Researcher: The starting design is a nanobody against a DUF86 domain-containing protein from Cyanobacteriota.

Target: MITDRDRQSLVDIINSITLAGEYLQHKSQADFEQDPILQDAIIRRIEIVGEAAARLSETARNEMQAVSWKQIIGMRNIMIHQYDRVDLQLVWDTVTQAFPRLIQSLQPYL

Starting binder: EVQLVESGGGLVQPGGSLTLSCAASGFTYRTLFMAWYRQAPGKKRELVAGITVGGFTQYDDSVKGRFTISRDNAKNSVYLQMNSLRAEDTAVYYCARLLLISPNELKFVWGQGTLVTVSS

Structure prediction before any mutation:
Amino acid sequence: MITDRDRQSLVDIINSITLAGEYLQHKSQADFEQDPILQDAIIRRIEIVGEAAARLSETARNEMQAVSWKQIIGMRNIMIHQYDRVDLQLVWDTVTQAFPRLIQSLQPYL
Amino acid sequence: EVQLVESGGGLVQPGGSLTLSCAASGFTYRTLFMAWYRQAPGKKRELVAGITVGGFTQYDDSVKGRFTISRDNAKNSVYLQMNSLRAEDTAVYYCARLLLISPNELKFVWGQGTLVTVSS
């Protein structure tokens, strides 16, 4: 059962995904890798996505089995982990590839 | 209330091309995602192509390299260019949008569909 609180978390996820995409509009991967301010802005959007996903009830996550919630909740940790370095390729792939797939995976529950 | 209207469907021979268009009418809040789905007789409706606000796309594997989704924000429209059409592409094609209706409400809205028939 997806509650109103769970729906609010889904809104936060999708808004942050959308903003990350907008920040990268008209940018190449090279542009992104040369711009630490843009990198920080994108990473903040990813953190918000992970935080919002973690707020989903266990019941809601179990109902939305088309979505790999474990991966989404752990995204930030994977990107900023060993040696406190950011994996810029993974960040780029997350926004440009994984986020469109996440929106599609959420469709049945919206 | 938002309405999505597809156009451009029709009968085409294998190997041919079609361009589908989808225009939004009525009052439209913020669009977060746009997509084309299709439904063949006796089958589930399935994603064909999607595009985010940032322009990042997703395609079903069966259409990669043949279909291209694009949008025109000035015309509030989304397009599907379909090339190298095959009989298996025969379906009713639906455009869809994910809208932010209010700060706490999302809605996935659908068009009425346009029939594409690929046949000799």

How does it sit?

Modeller: The structures and binding effects here are all computed predictions, with none measured in a laboratory. Numbering is sequential along each chain, without an antibody scheme.

The binder lies against a mostly helical surface. In CDR1, Arg30 forms a salt bridge with target Glu22, and Phe33 meets target Ile103. In CDR2, Phe56 rests on target Gly21, Leu24 and Thr96. In CDR3, Leu98 and Leu106 converge on target Ile14, while Asn104 hydrogen-bonds to target Gln8. Framework Leu47 and Trp110 touch target Gln104 and Gln107, respectively.

Researcher: Call the best design so far the reference, with each mutant built from it and compared against it. What does Val53Pro/Phe108Trp do?

Modeller: Val53 in CDR2 touches target Thr18 and Glu22, and Phe108 in CDR3 touches target Gln107. The predicted effect is positive, so both edits carry forward. Proline keeps valine's partners, and tryptophan also reaches target Leu110, although the hydrogen bond to target Gln8 goes. A stiffer loop, a broader ring or both may help.

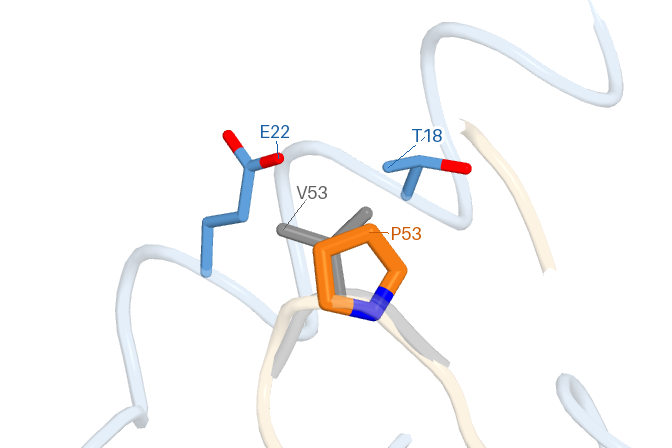
Val53Pro beside target Thr18 and Glu22, with the old side chain gray, the new one orange and target residues blue. Dashes in these pictures mark polar contacts in a single prediction; a bond that most other predictions lack is treated as absent in the text.

Researcher: And Thr57Glu/Asn104His?

Modeller: Thr57 in CDR2 grazes target Thr96 and Pro100, and Asn104 now only brushes target Gln8 and Val11. The modelled interaction gets weaker, and the reference stays. Histidine rests against target Gln8, but glutamate finds no lasting partner. An unpaired charge near the interface may be costly.

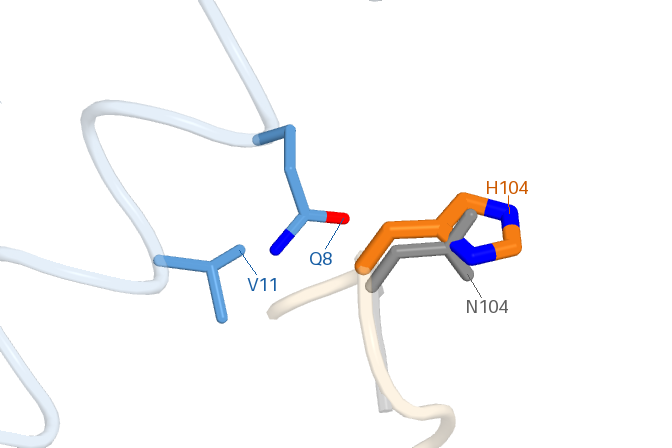
Asn104His with target Gln8 and Val11.

Researcher: What about Gln58Gly/Trp108Tyr?

Modeller: Gln58 in CDR2 lies against target Pro100 and Arg101, and Trp108 against target Gln107 and Leu110. This mutant is expected to be a weaker binder. It sits differently, and neither new residue holds a steady contact. Shrinking both side chains probably removes support for the earlier orientation.

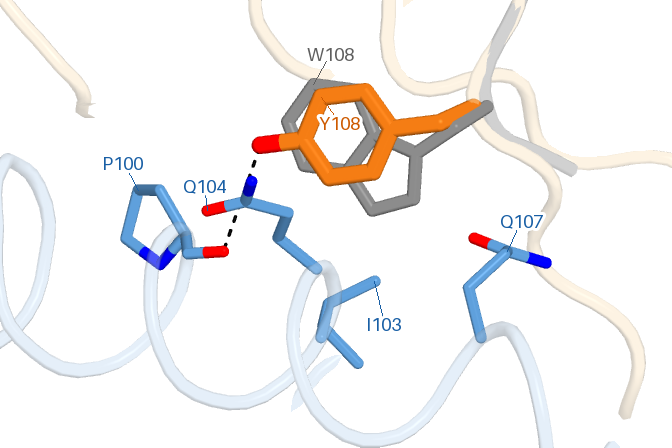
Trp108Tyr with target Pro100, Ile103, Gln104 and Gln107, the old binder superimposed on the new pose.

Researcher: How does Leu32Ala/Gln58Asn fare?

Modeller: Leu32 in CDR1 contacts target Ile14 and Thr18, while Gln58 still meets target Pro100 and Arg101. The modelled interface improves, making this the reference. Alanine keeps target Thr18, and asparagine keeps target Pro100 while hydrogen-bonding to target Gln104. Binder Leu100 gains target Asn15 and Thr18, and the bond to target Gln8 returns. Binder Pro53 loosens from its partners, and binder Phe56 leaves target Gly21. The shorter side chains may let the loops settle differently.

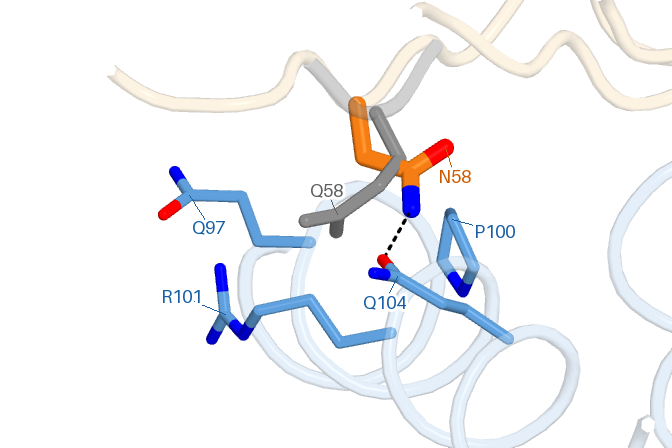
Gln58Asn among target Gln97, Pro100, Arg101 and Gln104.

Researcher: What happens with Phe33Tyr/Leu106Val?

Modeller: Phe33 sits on target Pro100 and Ile103, and Leu106 on target Val11, Ile14 and Leu110. The mutant is expected to be a stronger binder, and both edits stay. The partners are unchanged, so contacts alone do not explain the gain. Compact valine might fit that hydrophobic patch more comfortably.

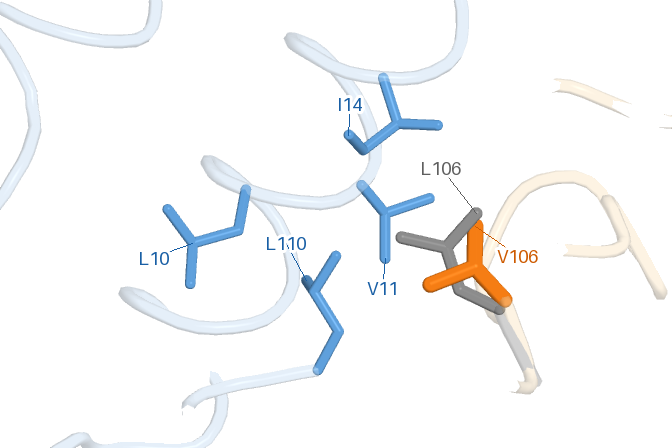
Leu106Val with target Leu10, Val11, Ile14 and Leu110.

Researcher: And Thr31His/Trp108Leu?

Modeller: Thr31 in CDR1 skims target Thr18, whereas Trp108 covers target Gln107 and Leu110. The predicted effect is strongly negative. No reliable placement emerges, so new contacts cannot be described. Losing the broad ring is a plausible cause, though histidine may contribute.

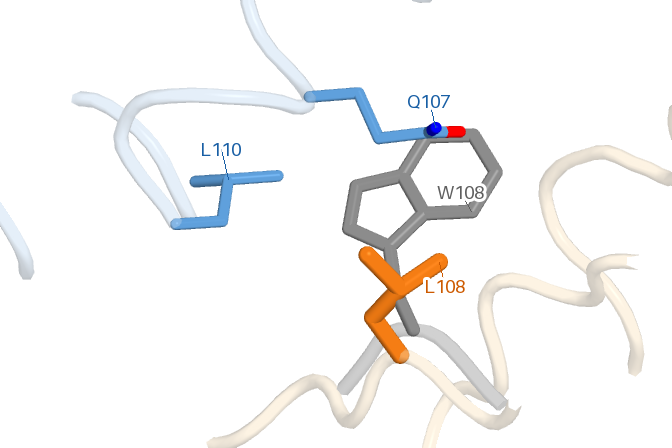
Trp108Leu with target Gln107 and Leu110.

Researcher: What does Tyr33Trp/Pro53Tyr give?

Modeller: Tyr33 contacts target Pro100 and Ile103, and Pro53 only grazes target Thr18, Glu22 and Gln25. The modelled interface deteriorates. Tryptophan adds target Gln104, which also gains a hydrogen bond from binder Tyr37, and Tyr53 meets target Glu22. However, binder Ala32 loses target Thr18, and binder Phe56 loses target Trp92. The larger rings may gain contacts at their neighbours' expense.

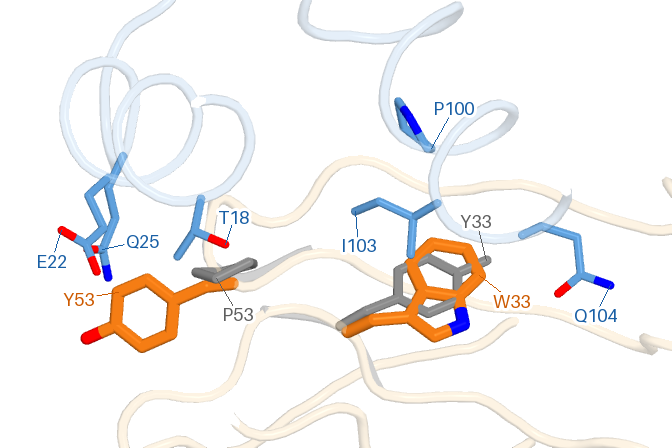
Tyr33Trp/Pro53Tyr with target Thr18, Glu22, Gln25, Pro100, Ile103 and Gln104.

Researcher: How about Tyr33Ile/Val106Leu?

Modeller: Tyr33 rests on target Pro100 and Ile103, and Val106 on target Val11, Ile14 and Leu110. A weaker binder is expected. Those partners remain and isoleucine adds target Gln104, but packing is lost between binder Ala32 and target Thr18, and between binder Asn104 and target Gln8. Side-chain shape seems to matter beyond hydrophobicity.

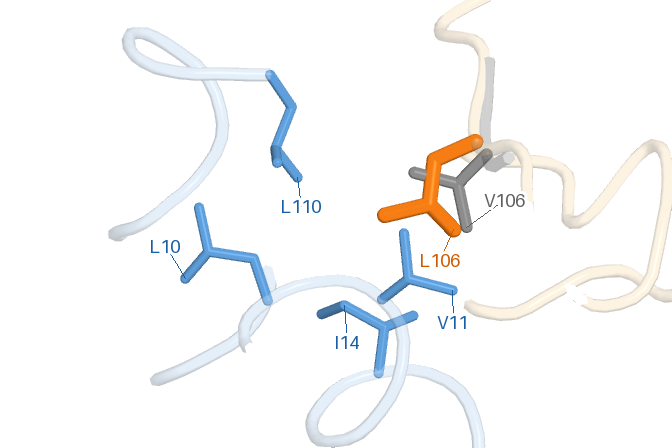
Val106Leu with target Leu10, Val11, Ile14 and Leu110.

Researcher: And Tyr33Arg/Asn104Leu?

Modeller: Tyr33 covers target Pro100 and Ile103, while Asn104 hydrogen-bonds to target Gln8. The modelled interaction gets much weaker, with no dependable arrangement of the complex. Arginine would put a charge against nonpolar residues, and leucine's side chain cannot hydrogen-bond, so either could contribute.

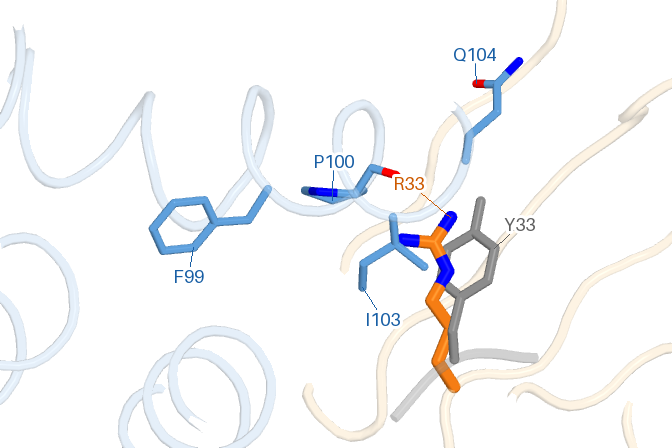
Tyr33Arg, overlaid on the earlier design's pose, with target Phe99, Pro100, Ile103 and Gln104.

Researcher: What does Leu98Ile do alone?

Modeller: Leu98 spans target Ile14 and Leu110. The modelled interface deteriorates sharply. Isoleucine keeps only target Leu110, and binder Phe56 loses target Trp92, despite extra contacts from binder Arg30 and Tyr33. The two side chains are the same size, so branching nearer the backbone probably spoils the reach to target Ile14.

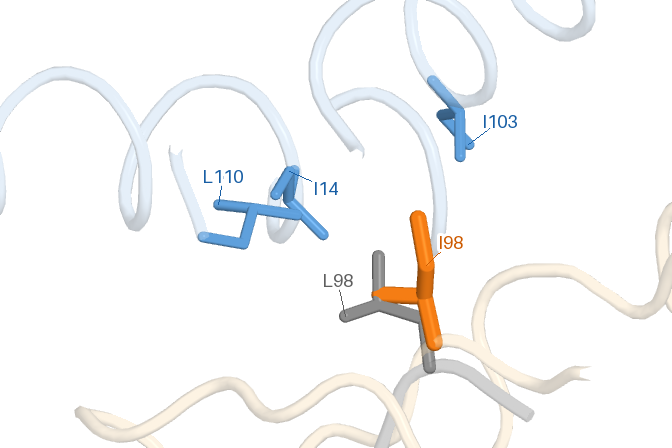
Leu98Ile with target Ile14, Ile103 and Leu110.

Researcher: What about Tyr33Phe/Thr57Asp?

Modeller: Tyr33 lies on target Pro100 and Ile103, and Thr57 brushes target Thr96 and Pro100. Here the predicted effect is negative. Phenylalanine keeps the ring's partners, aspartate has no stable contact, and binder Asn58 loses target Pro100. Both mutants with an acid at binder position 57 fall behind, suggesting that charge is unwelcome, but the missing tyrosine hydroxyl could also matter.

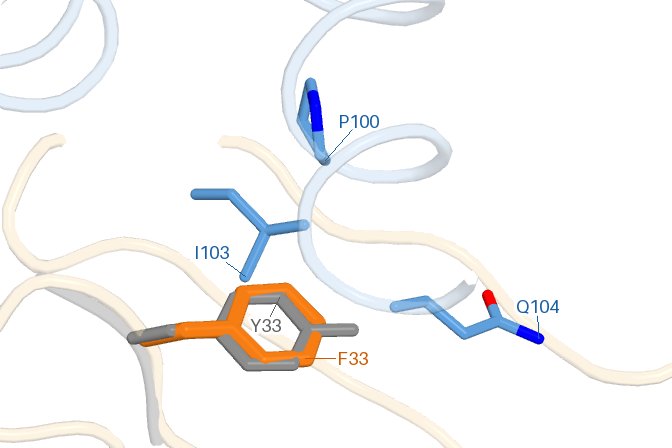
Tyr33Phe with target Pro100, Ile103 and Gln104.

Researcher: And Phe56Thr/Pro103Leu?

Modeller: Phe56 nestles against target Leu24, Trp92 and Thr96, while Pro103 in CDR3 hardly reaches target Gln8 and Val11. This mutant is expected to be a far weaker binder. Threonine retains only target Thr96, and binder Leu103 makes a backbone hydrogen bond to target Gln8. That bond probably cannot repay the lost aromatic packing.

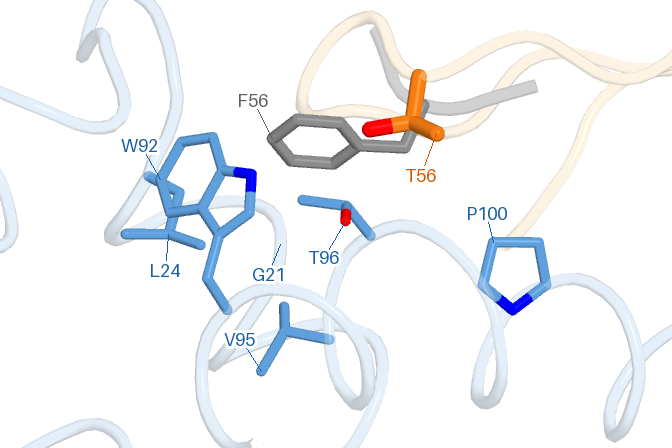
Phe56Thr with target Gly21, Leu24, Trp92, Val95, Thr96 and Pro100.

Researcher: How does Asn104Gln compare?

Modeller: Asn104 both touches and hydrogen-bonds to target Gln8. The predicted effect is about neutral, so the reference stands. Glutamine keeps the contact without the bond, suggesting the bond is worth little, perhaps because water competes for it.

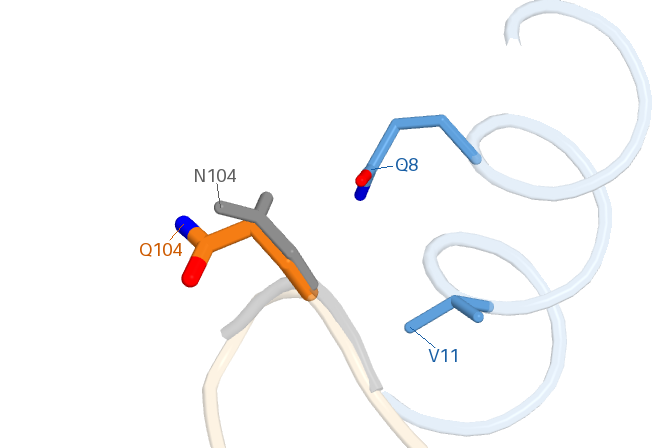
Asn104Gln with target Gln8 and Val11.

Researcher: What comes of Asn104Tyr/Val106Phe?

Modeller: Asn104 bonds to target Gln8, and Val106 fits against target Val11, Ile14 and Leu110. The modelled interaction becomes much weaker. Tyrosine only skims target Gln8 and Val11. Phenylalanine adds target Arg7 and Leu10, but binder Leu98 loses target Leu110. The ring may crowd a patch that binder positions 98 and 106 share.

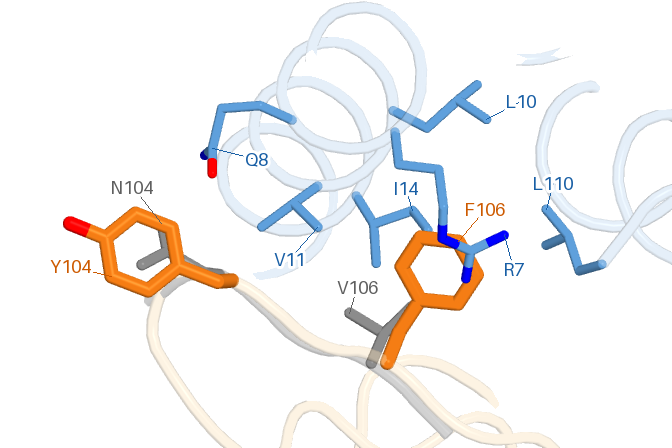
Asn104Tyr/Val106Phe with target Arg7, Gln8, Leu10, Val11, Ile14 and Leu110.

Researcher: And Thr31Arg/Leu100Met?

Modeller: Thr31 lightly touches target Thr18, on which Leu100 of CDR3 rests. The predicted effect is large and negative. Arginine only grazes target Thr18 and Glu22, while methionine adds target Asn15. Binder Ala32, Phe56 and Leu98 lose target Thr18, Trp92 and Leu110, respectively. The longer side chains may shift the binder off its hydrophobic contacts.

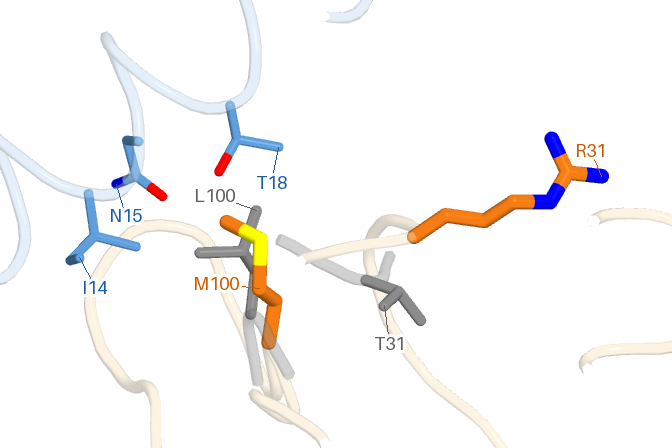
Thr31Arg/Leu100Met with target Ile14, Asn15 and Thr18.

Researcher: What about Arg30Ile/Phe56Tyr?

Modeller: Arg30 pairs with target Glu22, and Phe56 contacts target Leu24, Trp92 and Thr96. The modelled interface deteriorates greatly. Isoleucine merely brushes target Thr18. Tyrosine hydrogen-bonds to the backbone of target Leu24 but gives up target Trp92. The lost salt bridge, the altered ring packing or both could be responsible.

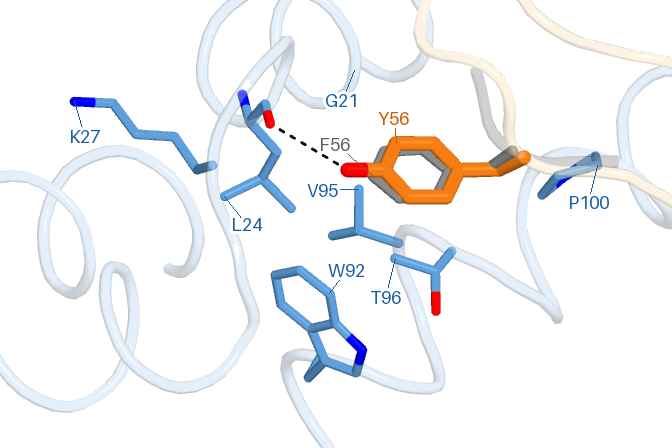
Phe56Tyr with target Gly21, Leu24, Lys27, Trp92, Val95, Thr96 and Pro100.

Researcher: What does Thr52Ile do?

Modeller: Thr52 in CDR2 touches target Pro100. The modelled interaction gets stronger, and this mutant becomes the reference. Isoleucine keeps that contact, binder Pro53 gains target Thr18 and Gly21, and binder Tyr33 gains target Gln104, while binder Ala32 loses target Thr18. A similarly branched side chain without the hydroxyl probably suits this nonpolar surface better.

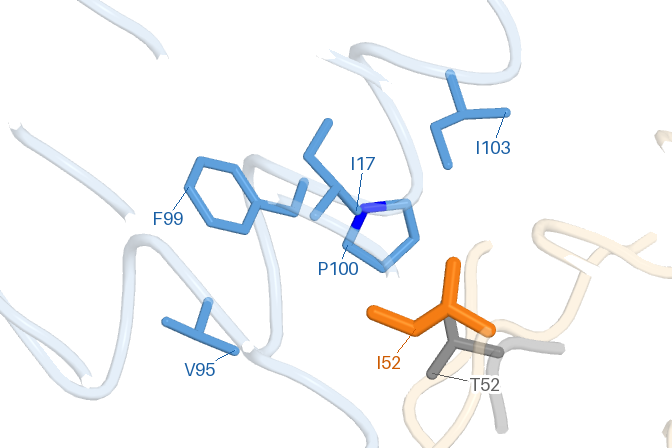
Thr52Ile with target Ile17, Val95, Phe99, Pro100 and Ile103.

Researcher: And Asn104Thr?

Modeller: Asn104 still hydrogen-bonds to target Gln8. The modelled interaction is essentially unchanged, and asparagine stays. Threonine touches the same residue without bonding, again suggesting that the bond is dispensable.

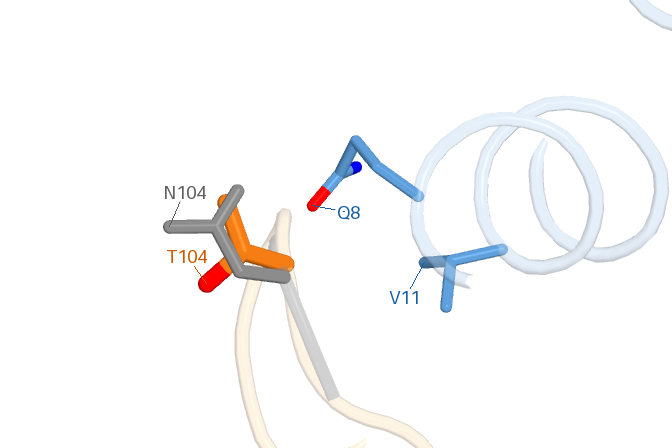
Asn104Thr with target Gln8 and Val11.

Researcher: How does Gly54Leu/Leu98Tyr fare?

Modeller: Gly54 in CDR2 makes a backbone hydrogen bond to target Gln25, and Leu98 contacts target Ile14 and Leu110. A much weaker binder is expected, and its position on the target is uncertain. Leucine may strain a turn that suits glycine, or tyrosine may be too bulky for a site that already disfavors isoleucine.

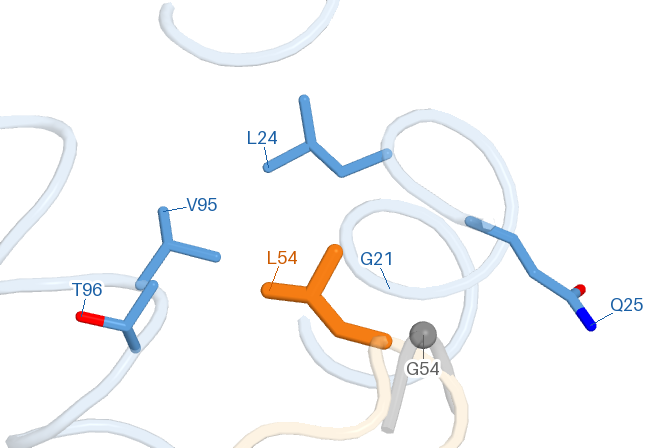
Gly54Leu with target Gly21, Leu24, Gln25, Val95 and Thr96.

Researcher: Which design is best overall?

Modeller: The one carrying Leu32Ala/Phe33Tyr/Thr52Ile/Val53Pro/Gln58Asn/Leu106Val/Phe108Trp. It is expected to be a far stronger binder than the start, and its interface is predicted with confidence.

Final binder: EVQLVESGGGLVQPGGSLTLSCAASGFTYRTAYMAWYRQAPGKKRELVAGIIPGGFTNYDDSVKGRFTISRDNAKNSVYLQMNSLRAEDTAVYYCARLLLISPNEVKWVWGQGTLVTVSS

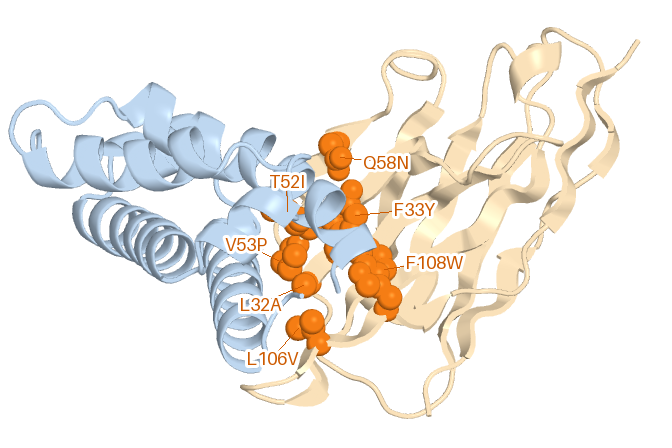
The whole final complex, with the target pale blue, the binder pale orange and side chains that differ from the start as orange spheres.

Researcher: What does this target want from a binder?

Modeller: The predictions favor closely fitted hydrophobic side chains in three areas. Target Val11, Ile14 and Leu110 suit binder Leu98 and a compact Val106. Target Leu24, Trp92 and Thr96 suit the plain aromatic ring of binder Phe56. The surface around target Pro100 and Ile103 suits binder Tyr33 and a nonpolar Ile52. Only the preferences for Leu98 and Ile52 rest on single edits; the others are inferred from pairs.

Around these, the favored binder keeps Arg30 opposite target Glu22, Gly54 beside target Gln25, Leu100 on target Thr18 and a broad Trp108 over target Gln107, along with the small Ala32, Pro53 and Asn58. Binder position 104 accepts asparagine, glutamine or threonine about equally.

The predictions argue against isoleucine at binder position 98 and, less directly, against rings at 98 or 106, a small residue at 56, arginine at 33, acids at 57 and larger residues at 31. They also discourage gaining a contact or hydrogen bond at the cost of the packing made by binder Phe56 and Leu98.